Q: What surface of the target does this binder cover?

A: The target is a DUF2507 domain-containing protein from Bacillales. The binder, a nanobody, covers a largely hydrophobic patch formed by helices, a loop and neighbouring strands, with some charged residues alongside. All structures and outcomes here are computed predictions, untested by experiment.

Q: These are the sequences, each numbered sequentially rather than by an antibody scheme.

Target: MTSNENKTVPVFGYDILRDYLLPTILGKHEKDVLYWAGKDLARQFPCMDIQLIISFFEDAGWGNLTLTEEEKDGYVFQLTNDVELLKITERSFRIEAGFIAQQIQAINGCLTECYDEKFEKQQRITFTVKWDRKEKME

Starting binder: QWQLVESGGGLVQAGGSLRLSCTASGFTVSSYMMGWYRQTAGNEREWVAFINRDGQTYYADSVKGRFTISRDNAKNTVYLQMNSLKPEDTAVYYCATNDEDRPGRLSWGQGTPVTVSS

The two are predicted to dock like this:
């Protein structure tokens, strides 16, 4: 009996694409292009709420995302991974940042940006989301 | 005070149809992302469908092609048309909207139960 749940691909193949091929192709534009690509991905997999965003991170193998701070015009999320180490030194997390920014922007209708900060010793990425109530999206 | 009132639930045979309604008060439905979630006993609420502010609609894979979300701005009401119902669709259905100041945090109605008999 074979289940679709047992279909896997080598992690090395994913790592080659994410950590070697994309940086090589994109060069100095990598961070901006990945941020845009993350936003485009969010448009393809829209999330109505924070729990759906968290579930997408798990389903995509991006790690365990939690909401740790709520401010009037922003959020702080923390990203960790219980199964494997985050590749913090080498990997750009701009895809994840763009995904979060676009999801929140679609939800609240305000221009929204997200930046990431790496904490290698803690094996944690912090995503800080800010929206601008003066910049409504129509 | 924001309120969401669901209606239209009931007992229906498999293959049948129901239309759920969600009437909002205290806010305008076109100004927010509006959605439907459902919950079976002992489980977390699961997303079913939502409609964004510009009228685009999105569906969970389990209901795609069978359910349609729509909005009537004049009545300040959101609908879920449920066709080709299956016993697995049995749940309490909740209308939801995002909090104005906390995007991604949801406010819910009381729910309307739907039972699909085989």
């Amino acid at each position: 009996m074979t289940s679709n749940e047992n279909k896997t691909v080598p992690v090395f193949g994913y790592d080659i694409l994410r950590d070697y091929l994309l940086p090589t192709i994109l060069g100095k534009h990598e961070k901006d292009v990945l941020y845009w690509a993350g936003k485009d991905l969010a448009r393809q997999f829209p999330c109505m709420d924070i729990q759906l965003i968290i579930s997408f991170f798990e389903d995509a193998g991006w790690g365990n995302l939690t909401l740790t701070e709520e401010e009037k015009d922003g959020y702080v999320f923390q990203l960790t991974n219980d199964v494997e180490l985050l590749k913090i030194t080498e990997r750009s997390f701009r895809i994840e940042a763009g995904f979060i920014a676009q999801q929140i922007q679609a939800i609240n209708g305000c221009l929204t940006e997200c930046y990431d900060e790496k904490f290698e010793k803690q094996q944690r990425i912090t995503f800080t989301v800010k929206w601008d109530r003066k910049e409504k999206m129509e | 005070q924001w309120q969401l009132v669901e209606s239209g639930g009931g007992l229906v045979q498999a293959g049948g149809s129901l239309r759920l309604s969600c009437t909002a008060s205290g806010f305008t439905v076109s100004s927010y992302m509006m959605g439907w979630y459902r919950q079976t006993a002992g489980n977390e609420r699961e997303w079913v469908a939502f409609i964004n502010r510009d009228g685009q609609t999105y569906y969970a894979d389990s209901v795609k092609g069978r359910f349609t979300i729509s909005r009537d701005n004049a009545k300040n009401t959101v609908y879920l048309q449920m066709n080709s119902l299956k016993p697995e669709d049995t749940a309490v259905y909740y209308c939801a909207t995002n909090d104005e100041d906390r995007p991604g945090r949801l406010s819910w109605g009381q729910g309307t139960p739907v039972t699909v008999s085989s």

Each mutant is made from, and compared with, the best design so far, called the template. In the binder's CDR3, G104 forms a backbone-to-backbone hydrogen bond with target I50. What does G104->N do?

A: It is expected to reduce affinity greatly, and the binder can no longer be placed reliably. One possible reason is that a polar amide loses its water near hydrophobic target residues without finding new hydrogen-bond partners.

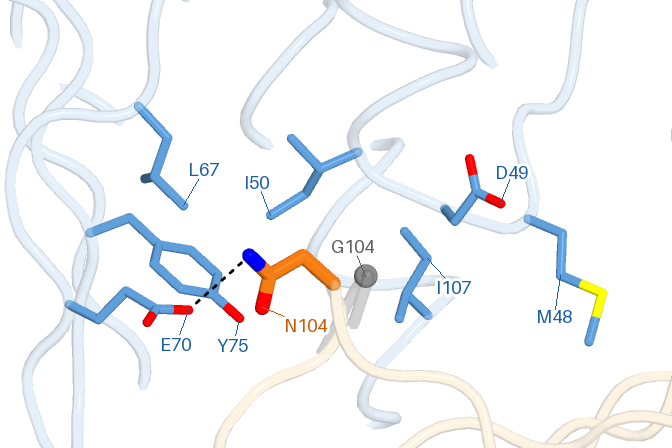
G104->N near target D49, I50 and Y75, with the old side chain gray, the new one orange and target residues blue. Dashes in these pictures mark polar contacts in a single prediction; the text goes by what most predictions agree on, which may be fewer bonds.

Q: What about G104->L, at that same contact with target I50?

A: This mutant is predicted to bind more tightly and becomes the template. Leucine keeps the backbone bond and rests against target I50, L67 and Y75, while binder R105 also reaches target I50. Burying nonpolar surface probably outweighs the losses: hydrogen bonds from binder Y37 and P103 to target D49 and Y75, and binder D101's salt bridge to target R133.

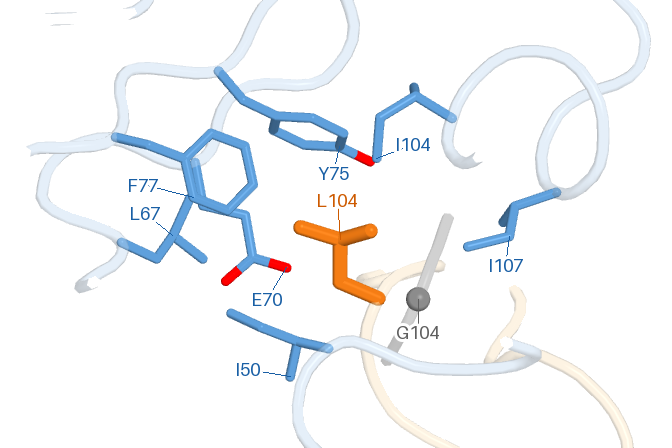
G104->L among target I50, L67, Y75 and I104.

Q: Also in CDR3, D99 has no lasting target contact, while R105 touches target I50 and pairs with target E70. How does D99->E/R105->F fare?

A: It comes out ahead in the prediction, and both edits join the template. E99 still lacks a steady partner, but F105 lies against target I50, L67 and Y75. Binder Y37 and D101 regain their bonds, while binder R53 loses its bond to target A106 and binder L104 leaves target L67. The ring plausibly helps by covering hydrophobic surface, although neither edit is tested alone.

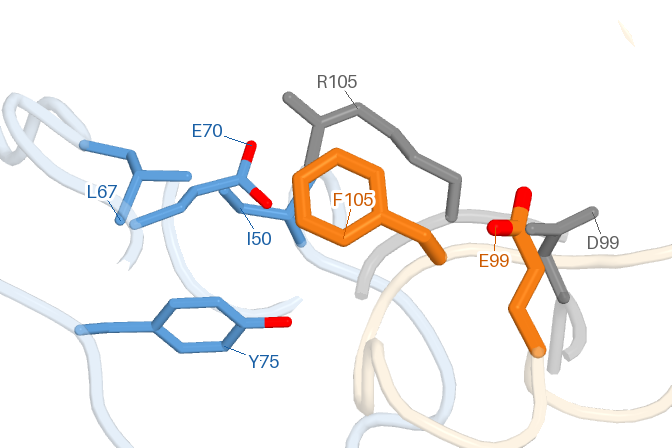
D99->E/R105->F with target I50, L67, E70 and Y75.

Q: Binder L104 now sits against target D49, I50, I53, I104 and I107, and F105 against target I50, L67 and Y75. What follows from L104->W/F105->I?

A: Predicted binding is far weaker, with no dependable pose. Tryptophan may be too bulky, and isoleucine may cover less than the ring does, but this pair cannot separate those effects.

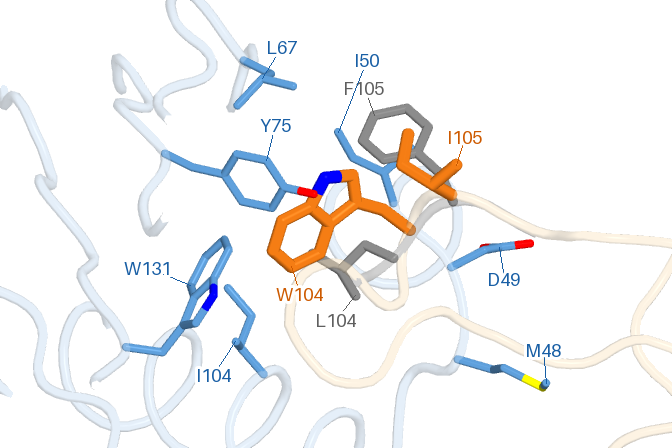
L104->W/F105->I overlaid on the template's pose, near target I50, L67 and Y75.

Q: Binder R102 forms a salt bridge with target E70, and F105 covers target I50, L67 and Y75. What happens with R102->K/F105->S?

A: The mutant comes out behind in the prediction. K102 preserves the salt bridge, but S105 only grazes target Y75, and binder L104 loses its backbone bond to target I50. Losing the ring's hydrophobic cover seems the likelier cause, though lysine may contribute.

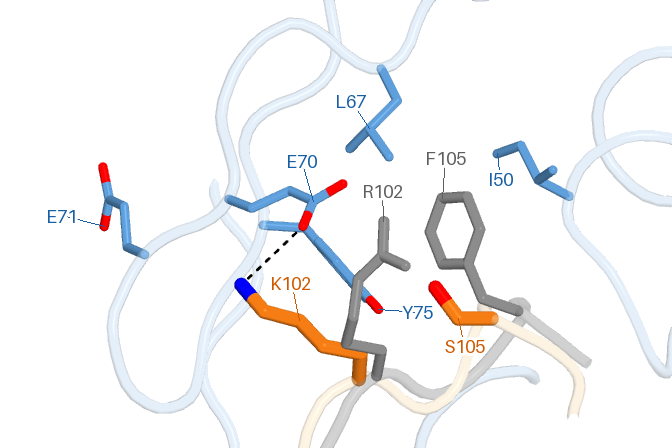
R102->K/F105->S beside target I50, L67, E70 and Y75.

Q: Y58 in CDR2 leans on target P46, while binder L104 nestles among the target's isoleucines. How about Y58->F/L104->Y?

A: A large drop in affinity is expected, and the binding arrangement becomes uncertain. The first edit only removes a hydroxyl, whereas the second puts a large, polar-tipped ring into close quarters. That makes tyrosine the stronger suspect, without settling the matter.

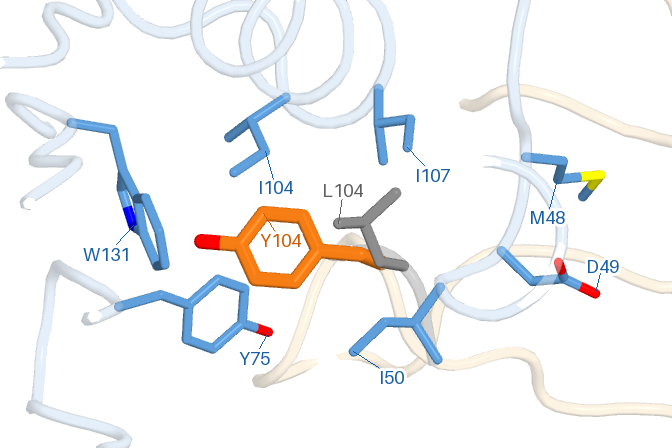
L104->Y overlaid on the template's pose, near target I50, Y75, I104 and I107.

Q: A96, at the base of CDR3, just brushes target M48. What is the effect of A96->M?

A: It falls far behind in the prediction and yields no reliable complex. Target M48 already has binder M33, F50 and L106 around it in the starting design, so a longer side chain probably competes for occupied space.

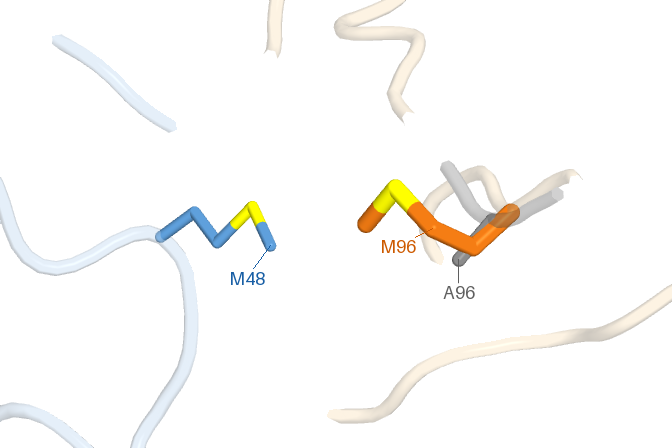
A96->M next to target M48.

Q: And L104->W alone, replacing the leucine that contacts target I50, I53, I104 and I107?

A: This mutant is predicted to bind much more weakly, with no trustworthy placement. Tryptophan is therefore enough to cause the loss even with binder F105 present, presumably because its rigid double ring cannot fit where leucine does.

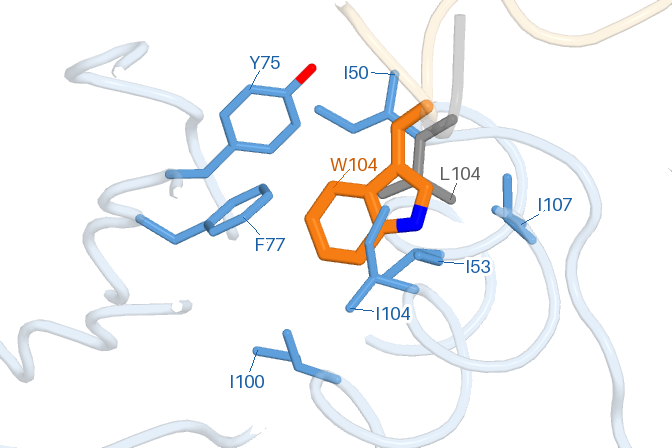
L104->W among target I50, I53, Y75, F77 and I104.

Q: What if the light touch on target M48 and the contact with the target's isoleucines change together, in A96->K/L104->W?

A: Modelled affinity drops sharply, and no clear pose emerges. Lysine could bring an unpaired charge next to target M48, but tryptophan alone already does this much harm, so lysine's own effect is unknown.

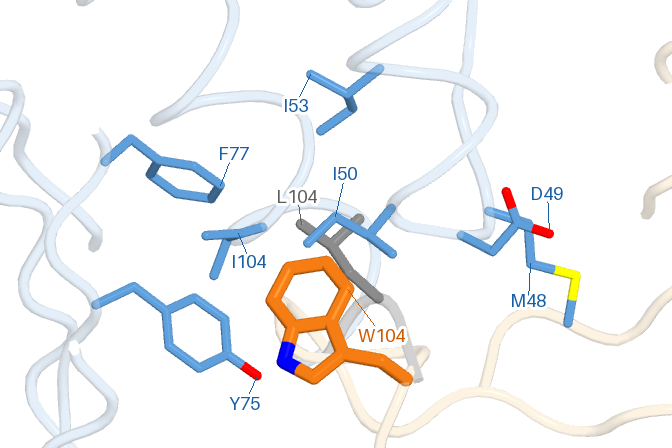
L104->W overlaid on the template's pose, near target M48, I50, I53 and Y75.

Q: G35 in CDR1 makes only a glancing contact with target M48. What does G35->R give?

A: It is expected to reduce affinity severely, leaving the contacts undefined. Having no side chain, glycine probably leaves room for target M48, and a long, charged arginine would intrude on it.

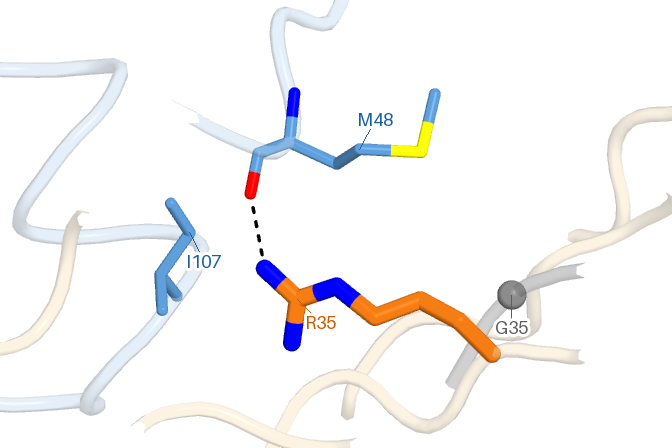
G35->R near target M48 and I107.

Q: N52 in CDR2 has no consistent contact with the target. How does N52->T turn out?

A: The edit is expected to enhance affinity and is carried into the template. Threonine makes no consistent target contact either, so the contacts do not explain the gain.

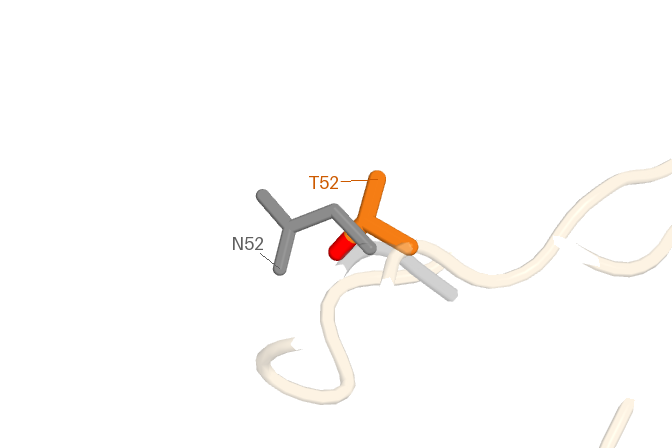
N52->T, with no target residue close enough to be drawn.

Q: In CDR3, P103 hydrogen-bonds through its backbone to target Y75 and lies against target Y75, I104, I107 and W131. What about P103->L?

A: The prediction puts it far behind, without a credible pose. Leucine is also hydrophobic, so proline's compact shape, or its restraint on the loop's backbone, is probably what matters.

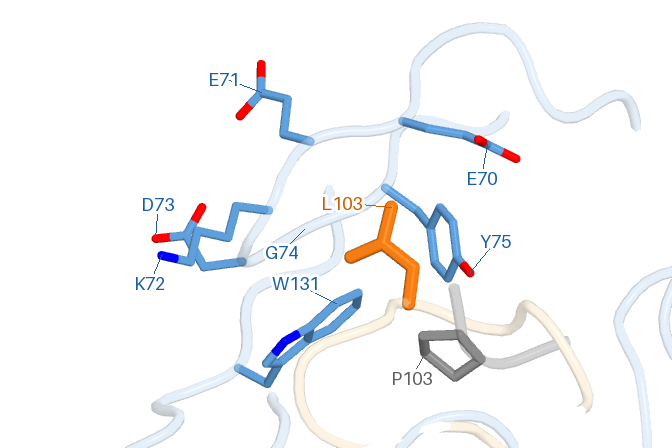
P103->L near target E70, Y75 and W131.

Q: In this template, binder L104 touches target Y75 as well as D49 and the isoleucines. What does L104->Y do on its own?

A: Much weaker binding is predicted, and the binder has no assured position. The loss thus needs no edit at binder Y58. As with tryptophan, a large aromatic side chain seems ill suited to a space that accepts leucine.

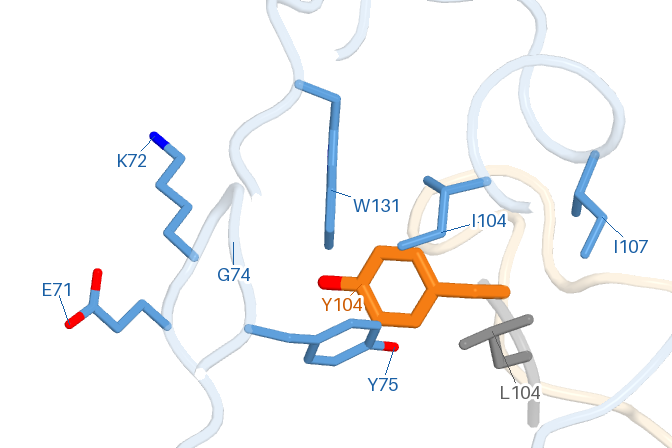
L104->Y overlaid on the template's pose, near target Y75, I104, I107 and W131.

Q: Binder A96 skims target M48, and R102 pairs with target E70. What comes of A96->L/R102->G?

A: It comes out far behind in the prediction, too uncertain in pose to show new contacts. Leucine may crowd target M48, while glycine gives up the salt bridge and may loosen CDR3. Either or both could be responsible.

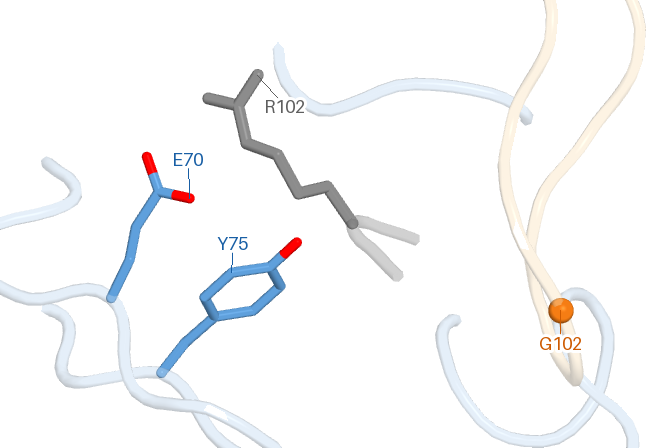
R102->G overlaid on the template's pose, beside target E70 and Y75.

Q: R53 in CDR2 donates a hydrogen bond to the backbone of target A106. What does the charge reversal R53->D do?

A: Predicted affinity is essentially unchanged, and the template keeps arginine. Aspartate finds no steady partner, and binder L104 loses contact with target I107. This suggests that the arginine's bond contributes little, perhaps because water can replace it.

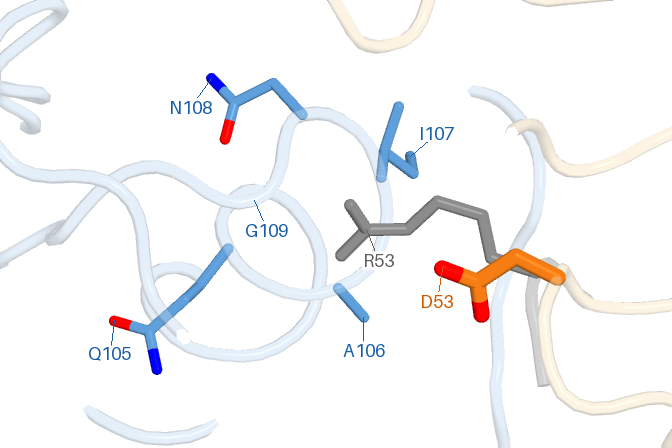
R53->D near target Q105, A106, I107 and N108.

Q: And G35->D, where the binder's glycine lightly touches target M48?

A: A steep loss of affinity is predicted, with no well-defined complex. Since both charges fare badly here, the likely trouble is added bulk or burial of a charge of either sign.

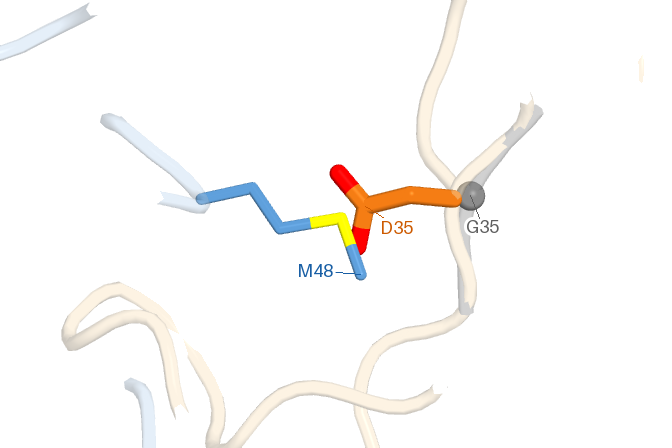
G35->D next to target M48.

Q: Which design is best overall?

A: It carries N52->T/D99->E/G104->L/R105->F. It is predicted to bind far more tightly than the starting nanobody, and its interface is modelled with confidence.

Final binder: QWQLVESGGGLVQAGGSLRLSCTASGFTVSSYMMGWYRQTAGNEREWVAFITRDGQTYYADSVKGRFTISRDNAKNTVYLQMNSLKPEDTAVYYCATNEEDRPLFLSWGQGTPVTVSS

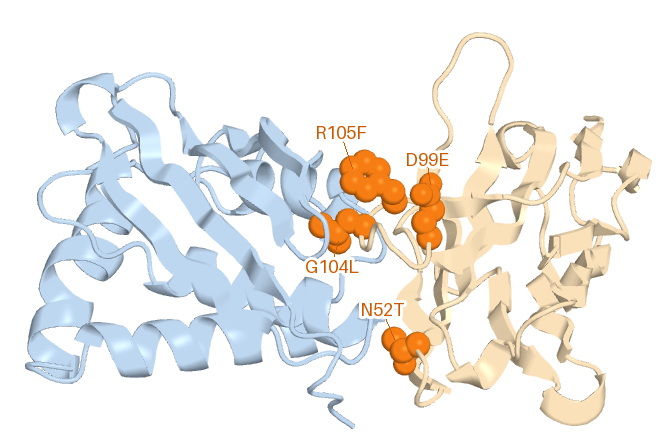
The whole final complex, with the target pale blue, the binder pale orange and side chains that differ from the start as orange spheres.

Q: What does this target want from a binder?

A: The predictions favor a closely fitted hydrophobic stretch in CDR3. That means proline at 103 against target Y75 and W131, leucine at 104 among the target's isoleucines with a backbone bond to target I50, and probably an aromatic ring at 105 over target I50, L67 and Y75.

Binder M33, F50 and L106 surround target M48, and binder N98 bonds to its backbone. Binder Y37, D101 and R102 supply polar partners for target D49, R133 and E70, respectively, though none of these is tested alone. Threonine is favored at binder 52 for unclear reasons, and binder 53 tolerates a charge reversal.

The predictions argue against asparagine or large aromatics at binder 104, and against swapping the proline for leucine. They also favor keeping binder G35 and A96 small: a light contact with target M48 does not mean there is room to fill.